The target was a secreted protein, possibly a single domain of it.

Target sequence: MGITATIMNTATGQPIQKMSFGRMPKPWASFTLATGELVTAERIDVTPPAPGKFAATVQVWVKVKPRD

Starting binder sequence: HSSYSLREVYRSVMKNQGKYLRAAAKGLKKGKKKEVVKLFRKLASEEDLENLINLFRQQIDDMGDDDDQDEKRRFQEVMDLLQRILNLIREFNQ

Here is the predicted structure of the unmutated complex.
């Protein structure tokens, strides 16, 4: 159904959740986490599969936008 | 740390996973579906295959007339093969 990525919190270095995308977000695109929090994609890291495997690693590093 | 472009991911797959892809293509051409499924169950989950297929699709969609058309064709062939393998795995898992 899509590309499954791990959403990483840039401020803390910790994973937030997995999400699926039809297409990887462009840098600086905004989207909403499962919690309803609005985030901005700052960097997308894709690591190719290791030899003998077919699992690429996809991380989307985000900044959580403050709410007032 | 540095990120890879999607094109670099595809080139890595062509380079490092090529023998499995060639074996699968040969097996499917000979109608050996069960053998191909058995091979790839050891190499990837359905999620792994779906992720890789969609990464290939995005790169192919982003390639225009100014890109290497032979390389684009090779990426399309790999994506199509992975999709056939994923479909077979899903059939055999039912």
């Amino acid at each position: 159904m899509g590309i499954t990525a791990t959403i990483m919190n840039t401020a803390t270095g910790q994973p937030i959740q997995k999400m699926s995308f039809g297409r990887m977000p462009k840098p600086w695109a905004s989207f909403t986490l499962a919690t309803g929090e609005l985030v901005t994609a700052e960097r997308i890291d894709v690591t190719p599969p290791a030899p003998g495997k077919f699992a690429a690693t996809v991380q989307v590093w985000v900044k959580v936008k403050p709410r007032d | 740390h540095s990120s890879y472009s999607l094109r670099e991911v595809y080139r890595s797959v062509m380079k490092n996973q090529g023998k499995y892809l060639r074996a699968a293509a040969k097996g499917l051409k000979k109608g050996k579906k069960k053998e191909v499924v058995k091979l790839f169950r050891k190499l990837a989950s359905e999620e792994d295959l779906e992720n890789l297929i969609n990464l290939f699709r995005q790169q192919i969609d982003d390639m225009g007339d100014d890109d290497d058309q032979d390389e684009k064709r090779r990426f399309q062939e790999v994506m199509d093969l992975l999709q056939r393998i994923l479909n077979l795995i899903r059939e055999f898992n039912q």

All structures and binding effects described here came from computation rather than measurement.

## Candidate 1

With Tyr10→Pro, Gln17→Asn and Ala23→Lys, all in the binder's first helix, predicted binding weakened sharply. Gln17 had hydrogen-bonded to the backbone of target Ala50 and Lys53 and packed against target Phe54, whereas Tyr10 and Ala23 had made no steady contact. The variant could not be placed reliably on the target. The shorter asparagine may have fallen short of that backbone, and proline may have disrupted the helix, but these effects could not be separated.

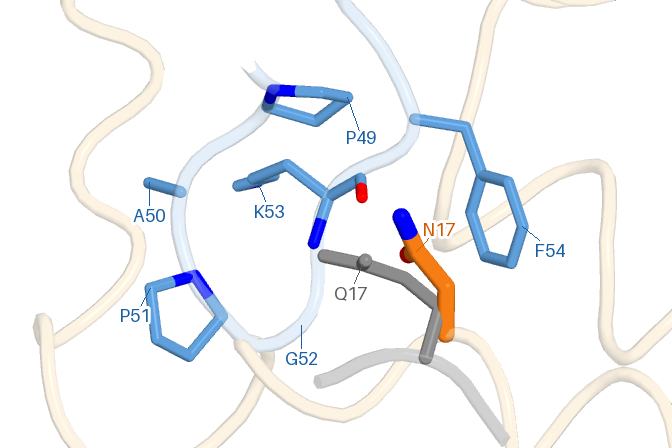
Gln17→Asn laid onto the earlier pose beside target Pro49 to Phe54, with the old side chain gray, the new one orange and target residues blue. Each close-up shows one of several predicted models, with close polar atoms joined by dashes; a bond that most other predictions lack is treated as absent in the text.

## Candidate 2

Glu50→Asp, in the third helix, was expected to leave the complex about as stable as before. Glutamate had hydrogen-bonded to the backbone of target Met1 and Gly2 and rested against Met1; the shorter aspartate only grazed them. These bonds at the target's chain end therefore seemed dispensable. The starting design remained the incumbent, the best design so far.

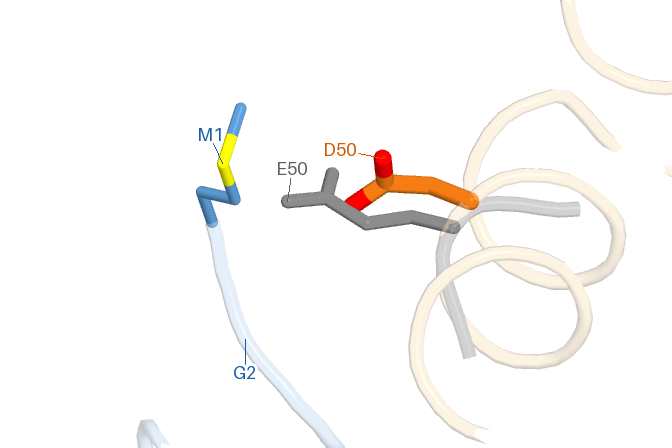
Glu50→Asp beside target Met1 and Gly2.

## Candidate 3

For Leu82→Asn, in the fourth helix, the affinity prediction pointed down. Leucine had packed against target Phe54, which asparagine scarcely reached. Binder Leu6, Val9 and Tyr20 also lost contacts. A polar amide was probably a poor substitute in the hydrophobic lining around the target's aromatic ring.

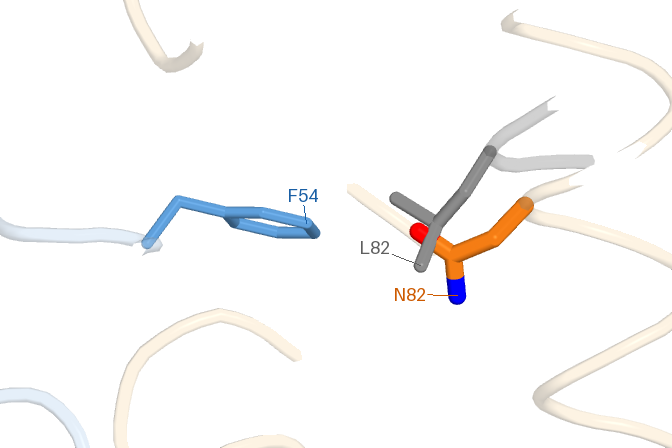
Leu82→Asn beside target Phe54.

## Candidate 4

Predicted affinity for the Tyr4→Asp variant stayed about the same. Tyrosine, in the binder's opening loop, had lain against target Val46 and Pro48, while aspartate found no lasting partner. That packing apparently contributed little, but the mutation offered no advantage and was not kept.

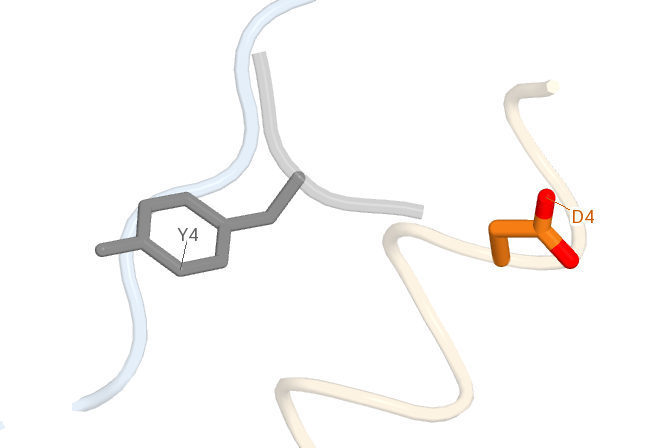
Tyr4→Asp, with the old binder laid onto the new pose and no target residue near enough to draw.

## Candidate 5

The binder bearing Gln17→Gly was predicted to engage the target far less tightly than the incumbent. Without a side chain, the position lost its hydrogen bonds to target Ala50 and Lys53 and most of its contact with Phe54. Binder Leu6 and Val9 also came away from target Val46 and Pro48. Glycine probably removed an anchor while making the first helix more flexible.

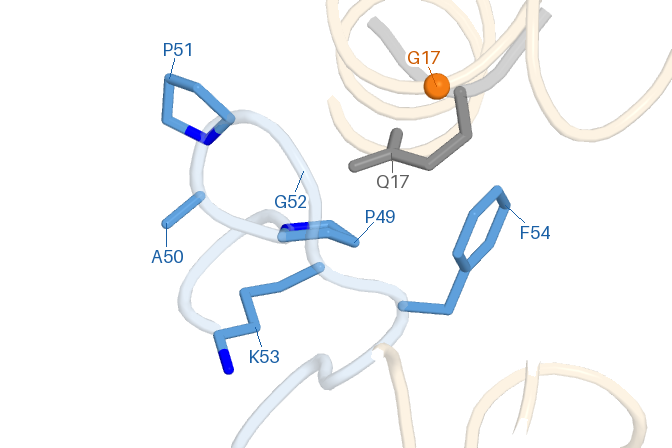
Gln17→Gly beside target Pro49 to Phe54.

## Candidate 6

Carrying Glu47→Thr, Asn51→Thr and Phe92→Arg, the binder was predicted to be stronger than the incumbent, and replaced it. In the third helix, Thr47 packed against target Thr4 as glutamate had. Thr51 preserved asparagine's hydrogen bond to the Thr4 backbone and its contact with Ile3, but no longer packed on Thr4. Position 92, in the fourth helix, had no steady target contact before or after. The contacts did not explain the gain, and no single mutation could be credited.

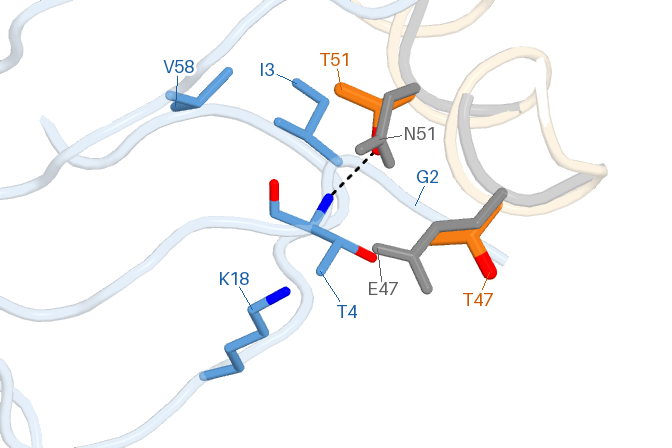
Asn51→Thr and Glu47→Thr near target Gly2, Ile3 and Thr4.

## Candidate 7

With Phe40→Arg, in the second helix, modelled binding weakened greatly. Phenylalanine had packed against target Phe54; arginine made no steady contact, and the binder shifted. Its Tyr20 gained contacts with target Pro49 and Pro51, but its Gln17 lost the hydrogen bond to target Ala50. A charged group was probably unsuited to the nonpolar pocket holding Phe54.

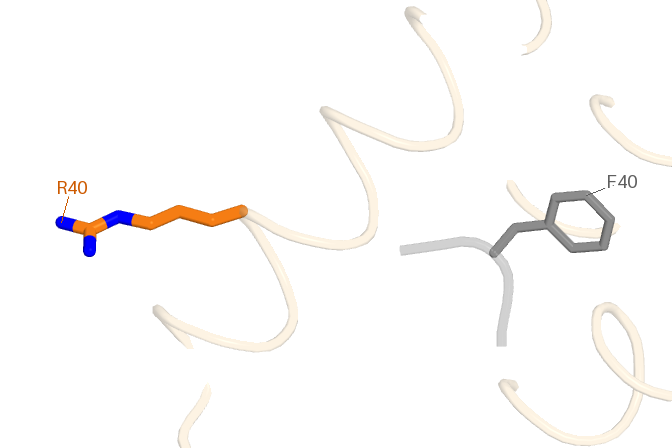
Phe40→Arg, with the old binder laid onto the new pose and no target residue near enough to draw.

## Candidate 8

Gln17→Gly, now made in the new incumbent, was expected to weaken the complex severely. Glutamine had still held the backbone of target Ala50 and Lys53 and touched Phe54, but with glycine no dependable binding position emerged. The mutations adopted in candidate 6 evidently did not make up for the missing side chain.

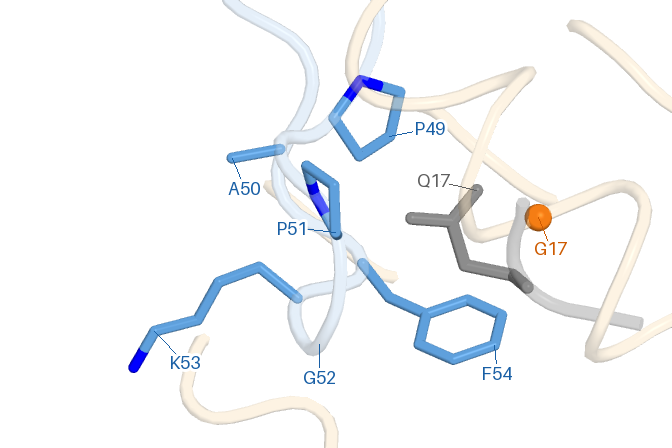
Gln17→Gly laid onto the earlier pose beside target Pro49 to Phe54.

## Candidate 9

For Asp48→Val, in the third helix, the affinity prediction pointed steeply down. Aspartate had packed against target Ala55, and the variant's placement on the target was uncertain. That modest contact hardly explained so large an effect. Valine's branched, nonpolar side chain may have fitted poorly or disturbed the helix.

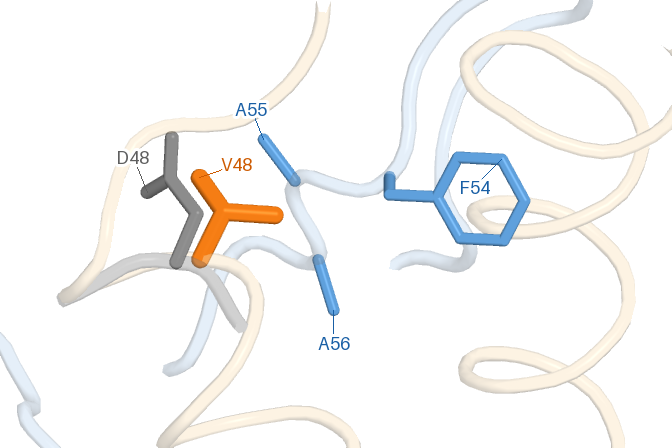
Asp48→Val laid onto the earlier pose beside target Phe54, Ala55 and Ala56.

## Candidate 10

Predicted affinity for the Asp62→Ala variant fell sharply. Aspartate, farther along the third helix, had formed a salt bridge with target Arg23. Alanine could offer no opposing charge, and no convincing complex was obtained. The charge pair probably secured this end of the helix.

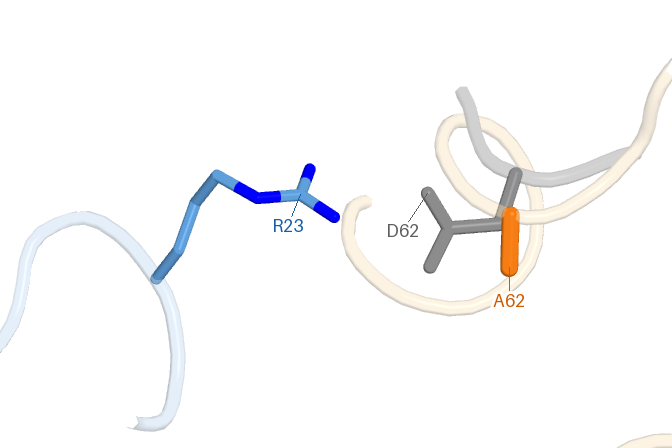
Asp62→Ala laid onto the earlier pose beside target Arg23.

## Candidate 11

The binder bearing Leu43→Met was predicted to engage the target more tightly, and became the incumbent. Leucine, at the end of the second helix, had packed against target Phe54 and shared a backbone-to-backbone hydrogen bond with it. Methionine retained both interactions and also reached target Gly52 and Lys53. Its longer, unbranched side chain probably followed the contour of the loop more closely.

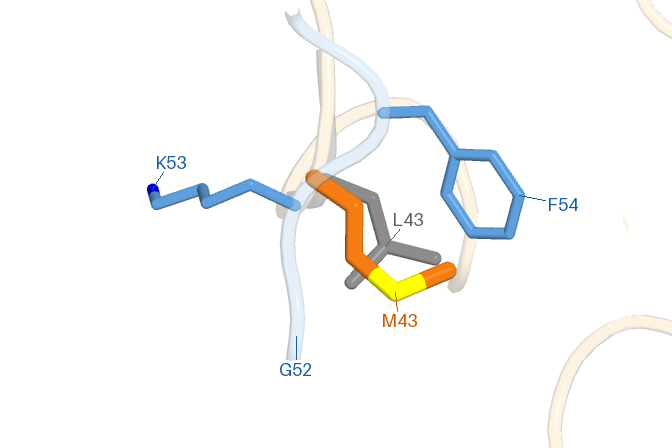
Leu43→Met beside target Gly52, Lys53 and Phe54.

## Candidate 12

Carrying Asp48→Asn, the binder was expected to be weaker than the incumbent. Asparagine kept the contact with target Ala55, and binder Asn54 even gained a hydrogen bond to the backbone of target Gly2, so the contacts did not account for the decline. Since both valine and the similarly shaped asparagine fared worse, aspartate's negative charge may have mattered.

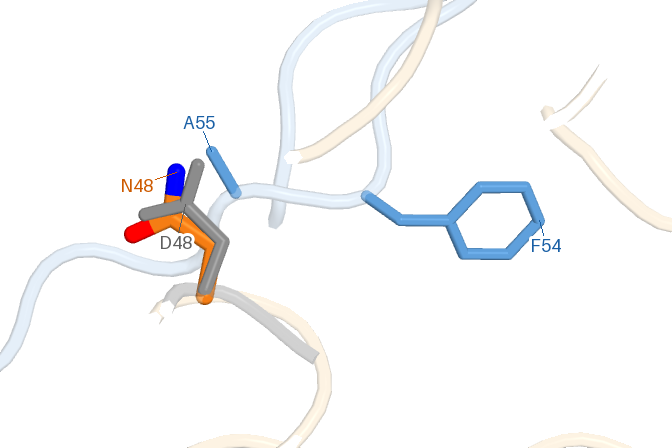
Asp48→Asn beside target Phe54 and Ala55.

## Candidate 13

With Gln17→Met, Asp61→Asn and Leu82→Phe, predicted binding weakened greatly. Met17 packed against target Gly52 and Phe54 but lacked glutamine's hydrogen bonds. Position 61, in the third helix, lost a marginal contact with target Arg23, while Phe82 touched Phe54 as leucine had. Binder Tyr4, Val9 and Ser12 all left target Pro48. Loss of the amide at position 17 was a plausible cause, although the other mutations may have contributed.

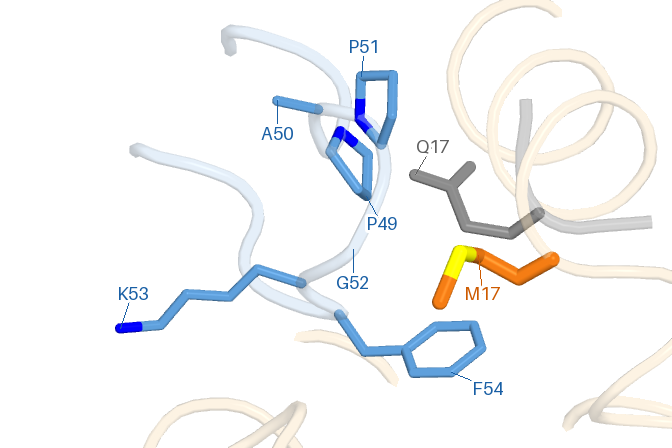
Gln17→Met beside target Pro49 to Phe54.

## Candidate 14

Gln17→Arg was expected to weaken the complex drastically. Glutamine's fit against target Ala50, Lys53 and Phe54 gave way to a model with no trustworthy binding position. Arginine can donate hydrogen bonds, but it is longer and charged. Together with the other replacements at this site, it suggested that the loop required a neutral amide at just glutamine's reach.

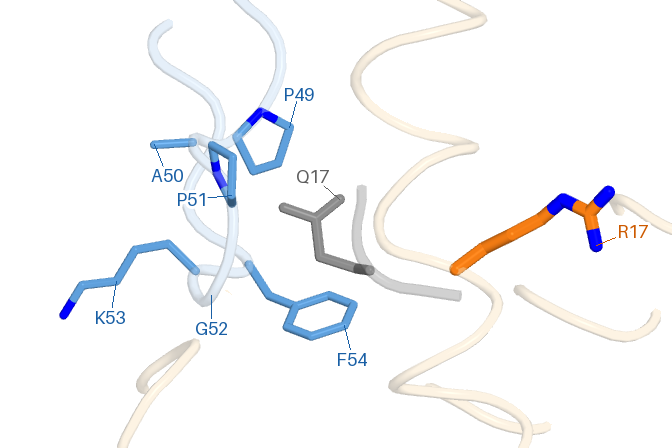
Gln17→Arg laid onto the earlier pose beside target Pro49 to Phe54.

## Candidate 15

For Thr51→Gln, the affinity prediction pointed down. Glutamine kept threonine's contact with target Ile3 and its hydrogen bond to the Thr4 backbone. Binder Asn54 and Leu55 gained contacts, but Met43, Ala44 and Thr47 lost theirs with target Lys53, Phe54 and Thr4, respectively. The longer side chain may have nudged neighboring parts of the binder away.

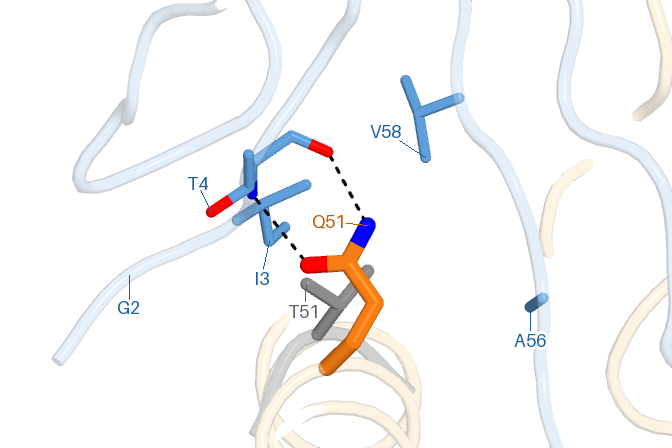
Thr51→Gln near target Ile3, Thr4 and Val58.

## Candidate 16

Predicted affinity for the Leu55→Met variant went up, making it the incumbent. Leucine, in the third helix, had packed against target Ile3 and Met24; methionine kept Ile3 and exchanged Met24 for Ala56. Binder Asn54 gained a hydrogen bond to the backbone of target Gly2, although binder Val9 left target Val46 and Pro48. The flexible side chain probably settled better into this hydrophobic patch.

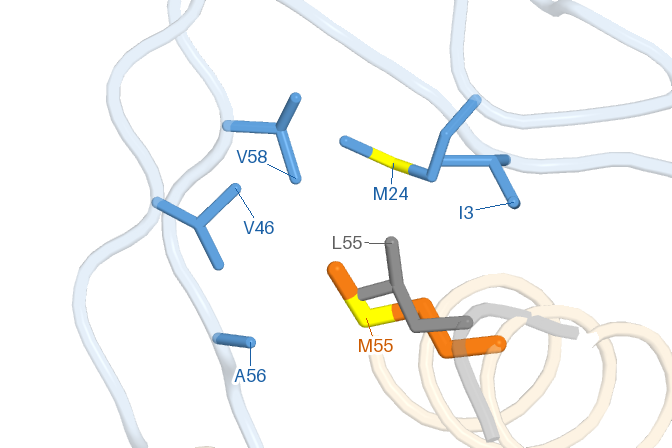
Leu55→Met among target Ile3, Met24, Val46, Ala56 and Val58.

## Candidate 17

The binder bearing Met43→Leu was predicted to engage the target less tightly than the incumbent. Leucine preserved the packing and backbone hydrogen bond with target Phe54 but gave up Gly52 and Lys53, and the backbone of binder Lys42 lost its hydrogen bond to target Lys53. This reversal supported the inference that methionine's extra reach was useful, and Met43 was retained.

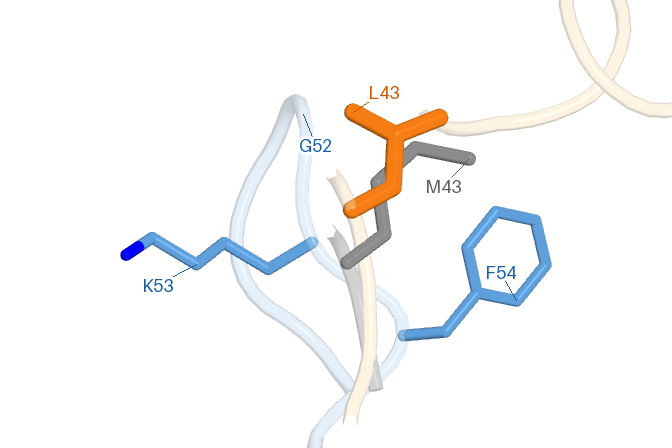
Met43→Leu beside target Gly52, Lys53 and Phe54.

## The final design

Candidate 16 was the best overall, combining Leu43→Met, Glu47→Thr, Asn51→Thr, Leu55→Met and Phe92→Arg. It was predicted to bind far better than the starting design, and its interface was modelled with confidence.

Final binder sequence: HSSYSLREVYRSVMKNQGKYLRAAAKGLKKGKKKEVVKLFRKMASETDLETLINMFRQQIDDMGDDDDQDEKRRFQEVMDLLQRILNLIRERNQ

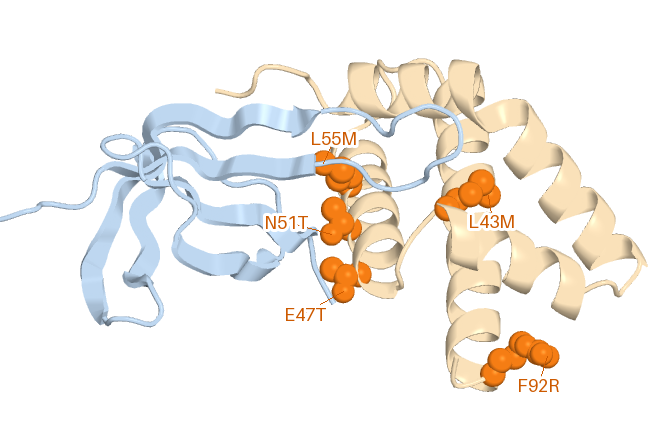
The whole final complex, with the target pale blue, the binder pale orange and side chains that differ from the start shown as orange spheres.

## What the predictions favored

The predictions favored a hydrophobic pocket around target Phe54, lined by binder Tyr20, Leu21, Phe40, Met43, Ala44, Leu52 and Leu82. Arginine at position 40 and asparagine at 82 both lowered predicted affinity, arguing against charged or polar groups there. The adjoining target loop was best served by glutamine at binder position 17, bonding to the backbone of Ala50 and Lys53, and by methionine at 43, reaching Gly52 and Lys53.

Along the binder's third helix, the models preferred aspartate at 48 beside target Ala55, compact threonine over glutamine at 51 beside target Ile3 and Thr4, methionine at 55 against target Ile3 and Ala56, and a negative charge at 62 opposite target Arg23. Peripheral binder positions 4 and 50 tolerated aspartate. The changes to avoid were those that replaced Gln17, removed the charge of Asp48 or Asp62, or made the Phe54 pocket more polar.